Nanobody mutations against a chagasin domain protein

The target is a proteinase inhibitor I42 chagasin domain-containing protein from Chloroflexales: MVVTLPPASPEVTLAVGQVIRLIPPQDAAGWNISYSDDILTMLTAADQVDHPGDTGWQLRAIRPGQTDAMVTSRPEPCPTSQPCSPPVMQFTLSVIVRT

The starting binder is a nanobody: QVQLVESGGGLVQAGGSLRLSCAASGRTSSIQLMGWFRQAPGKEREIVGAIFWKTGITYYADSVRGRVTISRDYAQNTVYLQMNSLKPEDTAVYYCAASENRFIMNPQSEEEYDYWGQGTQVTVSS

Predicted complex (target, then binder):
Amino acid sequence: MVVTLPPASPEVTLAVGQVIRLIPPQDAAGWNISYSDDILTMLTAADQVDHPGDTGWQLRAIRPGQTDAMVTSRPEPCPTSQPCSPPVMQFTLSVIVRT
Amino acid sequence: QVQLVESGGGLVQAGGSLRLSCAASGRTSSIQLMGWFRQAPGKEREIVGAIFWKTGITYYADSVRGRVTISRDYAQNTVYLQMNSLKPEDTAVYYCAASENRFIMNPQSEEEYDYWGQGTQVTVSS
């Protein structure tokens, strides 16, 4: 399953063993992602998790239950002395895993 | 229903420091974002900064960047605004705001916030 953030719905339902790909907006480079590792496991390589690009994150559902997958952009310093407001975004997706 | 109460405003000399507090009460478990806004006399209300409640990631307006710090006490449902190197142009009513939105694209926008405090006056004398 492929989900582009922000999704049309705040909830998604997976079966155990199913993989979800979360694709963040491309106007920020750095990201935090958090979720319950009892429910989901990260398949994206550890050195790419903070900067997934247009590939996004791949997560596998490993246990029935519910977790929020919370995705937050990192603030970036302005590259010039002029004021700027880099995008800061957060998406909280409810992931439901069923047998 | 969430209630927000600001405190810590007052009179301070230019170059001074002040810490504002905002206590959240009620149904606080669904809060996703806390923000600080200000409104100077004759001006529109503007963002100062915000904190994503569960991660602690912060956003600051360019006009205050480097001079303010937003922090939280998660156990007491309280957010703080530490302001340093205060200038007369920082004189304003400061408002605490909270959002329950699960998709936050614009933390600087008033439309993102569901609950607002009554405000606390900060006056910076020259």

The site spans target strand residues N32, D68, M70, T72 and M89 to S94, with loop residues P6, P7, P75, P87 and V88. Numbering is sequential along each chain and follows no antibody scheme, and every mutation is in the binder. All structures and outcomes are computed rather than measured.

1. What is the binding verdict on F52->S/I104->L? Result: Much weaker predicted binding than the start. In the starting design, F52 in CDR2 rests against target T72, V88 and Q90, and I104 in CDR3 pairs its backbone with that of target Q90. The variant cannot be placed reliably, and neither mutation can be singled out.

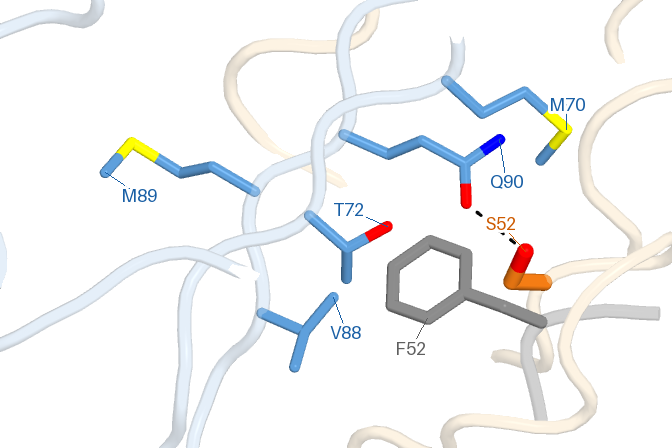
F52->S, with the old side chain gray, the new one orange, and target residues including T72, V88 and Q90 blue. Only one of the repeated predictions is pictured each time, with dashes for its possible hydrogen bonds; the text counts only contacts that most of the models share.

2. How does F103->H compare with the running best in affinity? Result: It is predicted to fall far short. F103 in CDR3 lies against target P7, S9, P10 and F91, whereas the histidine variant has no dependable pose. This largely nonpolar patch probably suits a polar ring poorly.

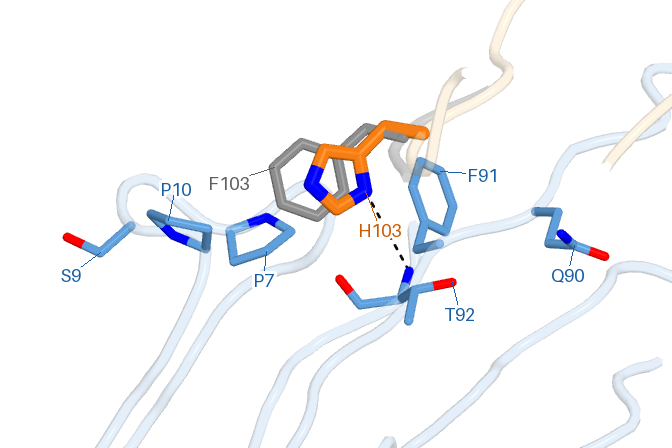
F103->H beside target P7, S9, P10 and F91.

3. Could R102->T cost the binder some grip? Result: Yes, the modelled grip loosens greatly. R102 in CDR3 forms a salt bridge with target D68 and a backbone hydrogen bond with target T92. Threonine is short and uncharged, so losing the bridge is a plausible cause, though the variant's placement is uncertain.

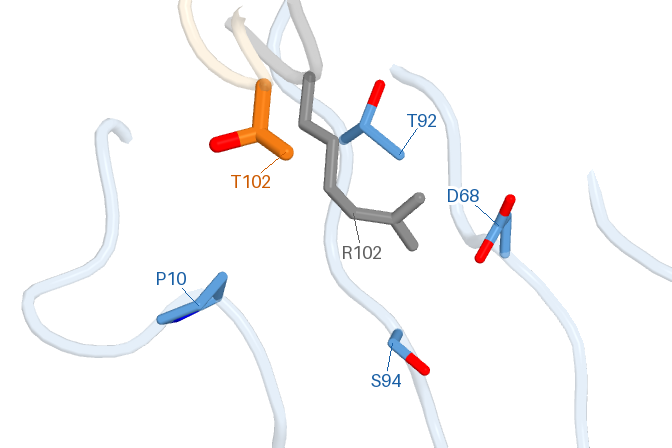
R102->T beside target D68 and T92.

4. What effect does T55->N have on binding? Result: Predicted binding improves, and this becomes the running best. T55 in CDR2 only grazes target M70, T72 and Q90. Asparagine settles against M70 and hydrogen bonds to T72, probably because its amide reaches farther. The gain comes despite lost contacts between binder D62 and target C84, and binder F103 and target S9.

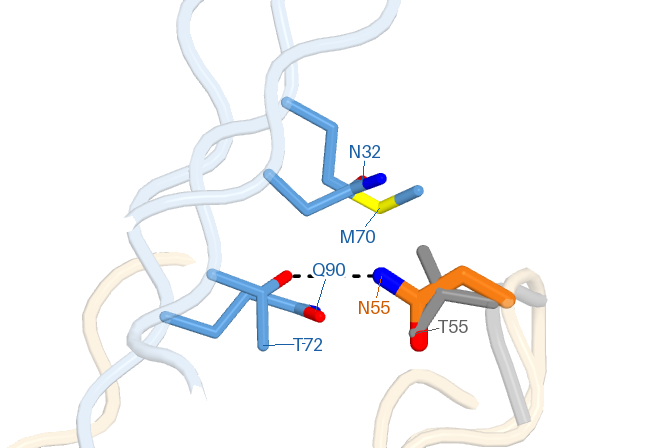
T55->N beside target M70, T72 and Q90.

5. How does Y59->L affect the bound state? Result: Its predicted stability is about the same, and the running best keeps tyrosine. Either side chain at this CDR2 position touches target V88, suggesting that the contact needs no aromatic ring.

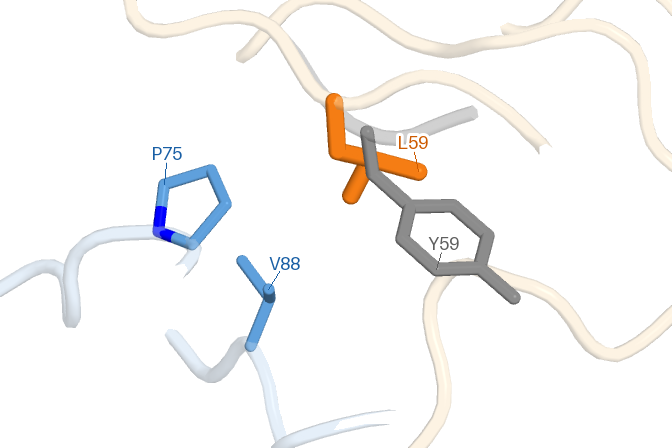
Y59->L beside target P75 and V88.

6. What is the verdict on Y59->P/F103->W? Result: Much weaker predicted binding. Proline still meets target V88, and tryptophan keeps target P7, P10 and F91 while adding P6. These contacts do not explain the drop. Proline may disturb the binder's strand, or tryptophan may be too bulky.

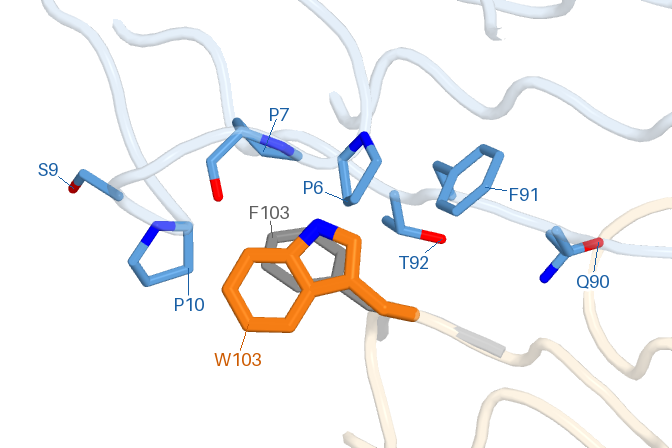
F103->W beside target P6, P7, P10 and F91.

7. How does I104->V measure up against the running best? Result: Its computed affinity falls far short. The backbone bond to target Q90 survives. Elsewhere, binder Q32 loses its hydrogen bond to Q90 and binder I57 leaves target P75, while new contacts include a salt bridge from binder K54 to target D68. These mixed shifts offer no clear explanation.

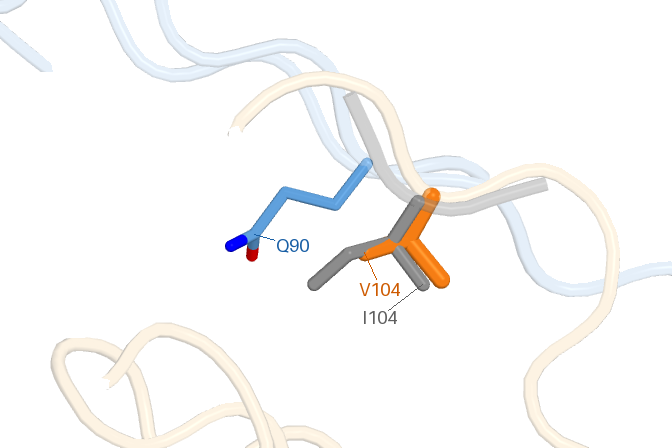
I104->V beside target Q90.

8. Could R102->Y cost the binder some grip? Result: Yes, the predicted grip loosens sharply. Tyrosine keeps the backbone bond to target T92 and touches target P10, but gives up the salt bridge to target D68 and arginine's additional hydrogen bond to the T92 backbone. Other contacts shift too, but together with the threonine variant this suggests that the positive charge matters.

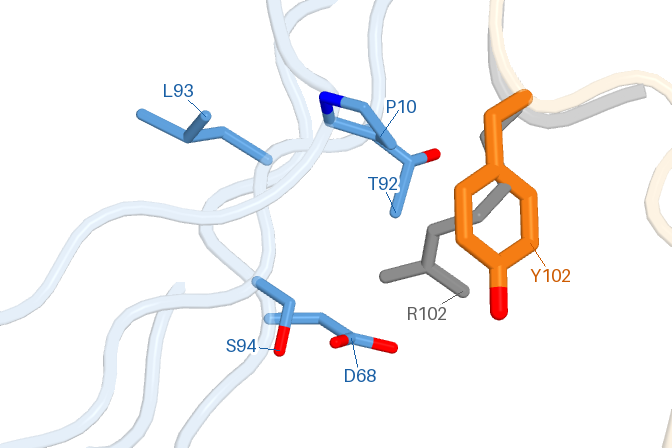
R102->Y beside target P10, D68 and T92.

9. What does P107->V do to binding? Result: Predicted binding improves, and the mutation joins N55 in the running best. Both residues at this CDR3 position touch target V88, but valine adds a backbone hydrogen bond to it. Proline lacks a backbone NH, so supplying one probably extends the pairing along the target. Binder N106 also gains contact with target P87, while binder M105 loses target M89.

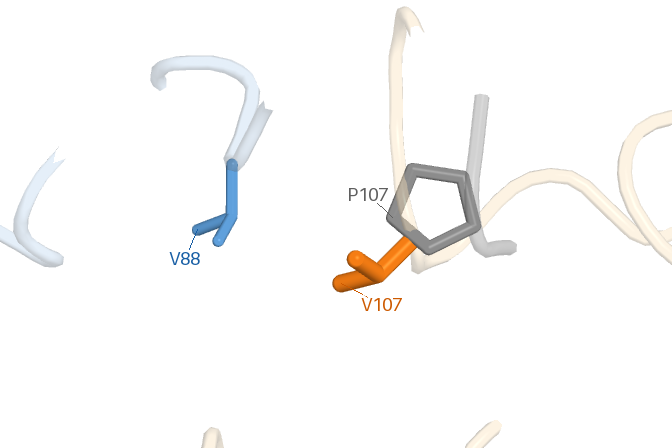
P107->V beside target V88.

10. How would you characterise the impact of F103->V/Q108->E on the bound state? Result: The modelled complex is stabilised, and both mutations are carried forward. Valine keeps target F91 while releasing target P6, P7 and P10. Q108 in CDR3 only brushes target S85, and glutamate makes no lasting contact. The proline contacts therefore seem dispensable, but the gain is unexplained and cannot be assigned to either mutation.

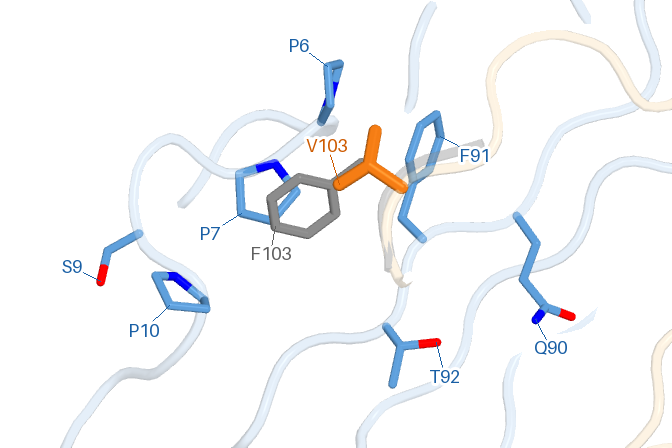
F103->V beside target P6, P7, P10 and F91.

11. What is the binding verdict on V107->T? Result: Weaker predicted binding. Threonine retains both the packing and the backbone bond with target V88, though binder N106 loses target P87. Since the side chains are similar in shape, the likely drawback is a hydroxyl next to a nonpolar partner.

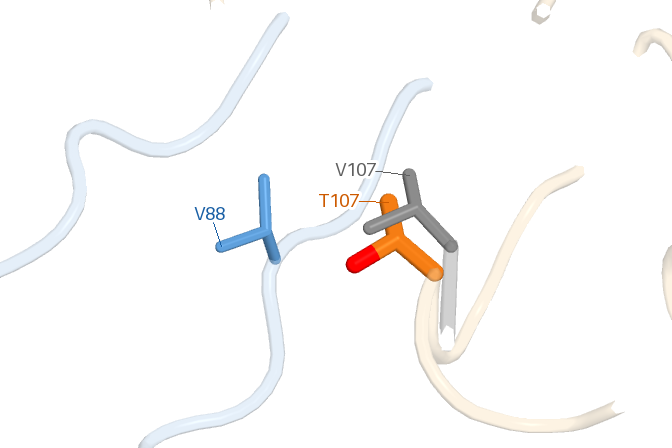
V107->T beside target V88.

12. How does R102->Q/V103->I compare with the running best? Result: It falls short in predicted affinity. Glutamine holds on to target T92 but cannot form the salt bridge with target D68, while isoleucine keeps target F91 and adds P6 and P7. The lost charge fits the earlier variants at binder position 102, although isoleucine could also contribute.

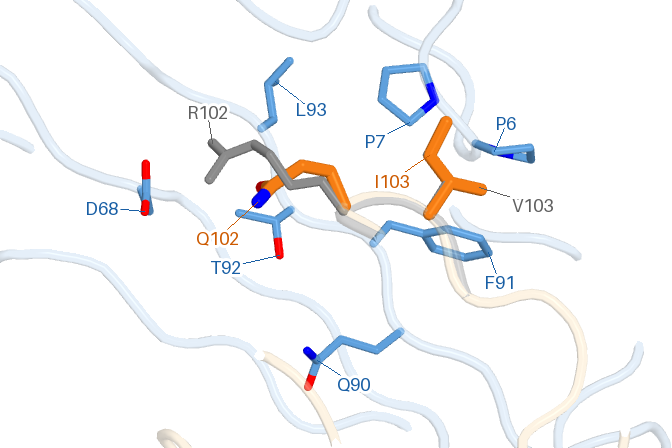
R102->Q/V103->I beside target P6, P7, D68, F91 and T92.

13. Could Y59->F/V107->Y cost the binder some grip? Result: Yes, the computed grip is far looser. Phenylalanine keeps target V88 and adds target T72 and P75, and Y107 preserves valine's packing and backbone bond with V88. The contacts leave the loss unexplained. A large ring at binder position 107 may fit poorly, but it is not tested alone.

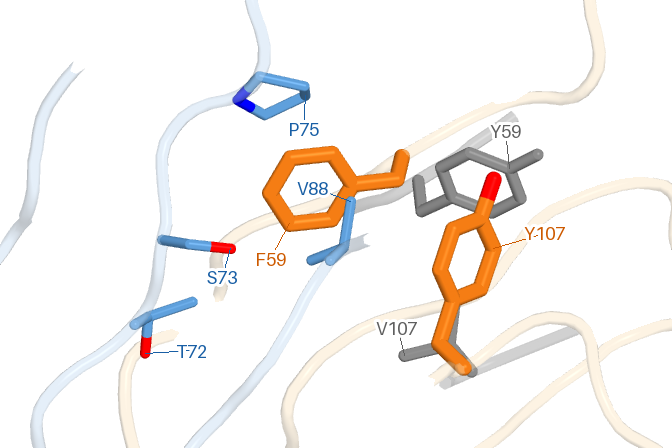
Y59->F/V107->Y beside target T72, P75 and V88.

14. What effect does F52->V/N106->R have on binding? Result: Predicted binding suffers badly. V52 retains target Q90 but no longer reaches target T72 or V88, and binder N55 loses its hydrogen bond to T72. Arginine touches target P87 as asparagine does. Removing the ring may hollow out the interface despite new contacts elsewhere, though either mutation could be responsible.

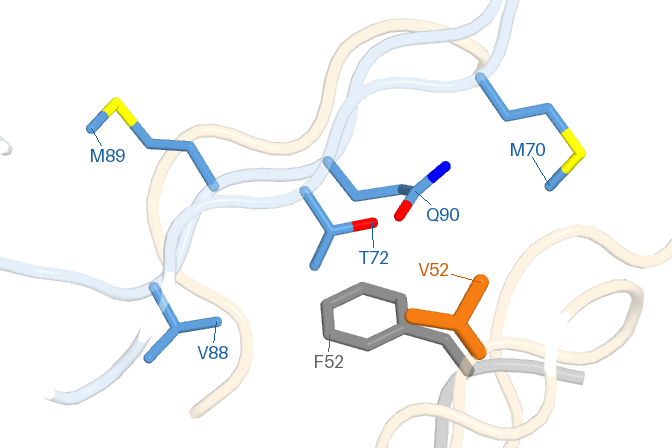
F52->V beside target T72, V88 and Q90.

15. How does Y59->R affect the bound state? Result: The modelled complex is destabilised. Arginine stays against target V88, and both it and binder framework residue D62 gain hydrogen bonds to target S85. Placing a charge beside nonpolar V88 may cost more than those bonds return.

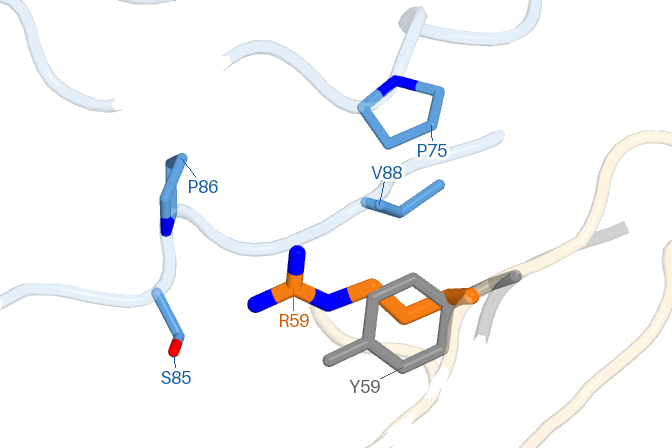
Y59->R beside target S85 and V88.

16. What is the verdict on N55->W/Y59->L? Result: Much weaker predicted binding. In the running best, N55 hydrogen bonds to target T72 and Y59 touches target V88, but the variant has no trustworthy pose. Because Y59->L alone makes little difference in an earlier background, replacing the small amide with bulky tryptophan is the likelier cause.

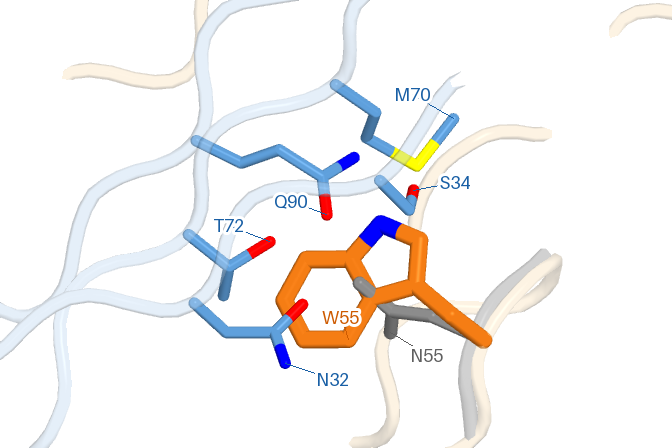
N55->W, laid onto the earlier design's pose, beside target M70, T72 and Q90.

The best design overall is variant 10, which carries T55->N/F103->V/P107->V/Q108->E and is predicted to bind far better than the start: QVQLVESGGGLVQAGGSLRLSCAASGRTSSIQLMGWFRQAPGKEREIVGAIFWKNGITYYADSVRGRVTISRDYAQNTVYLQMNSLKPEDTAVYYCAASENRVIMNVESEEEYDYWGQGTQVTVSS

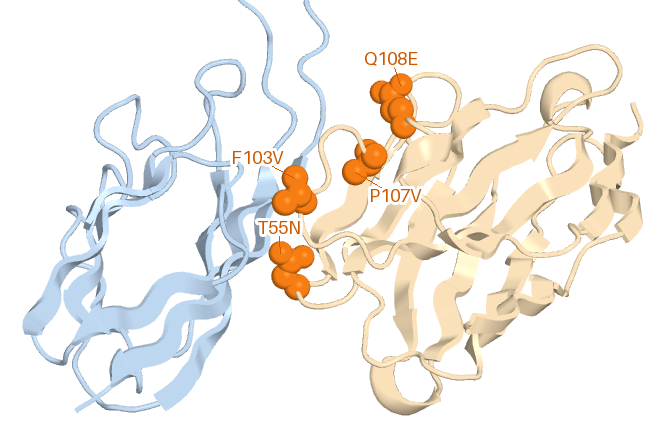
The final complex, with the target pale blue, the binder pale orange, and side chains that differ from the start as orange spheres.

Against this target, the predictions favor a CDR3 whose backbone pairs with target T92, Q90 and V88 through binder positions 102, 104 and 107. They favor arginine at 102 facing target D68, a nonpolar residue at 103 joining binder M105 against target F91, isoleucine at 104, and a compact nonpolar residue with a backbone NH, such as valine, at 107. In CDR2, they favor phenylalanine at 52 across target T72, V88 and Q90, asparagine at 55 bonding to T72, and tyrosine or leucine at 59 beside V88.

Single mutations argue against removing the charge at binder position 102, shortening I104, or placing histidine at 103, threonine at 107 or arginine at 59. Paired mutations caution, less firmly, against shrinking F52 or putting large rings at 55 and 107. Extra contacts alone do not reliably improve predicted binding.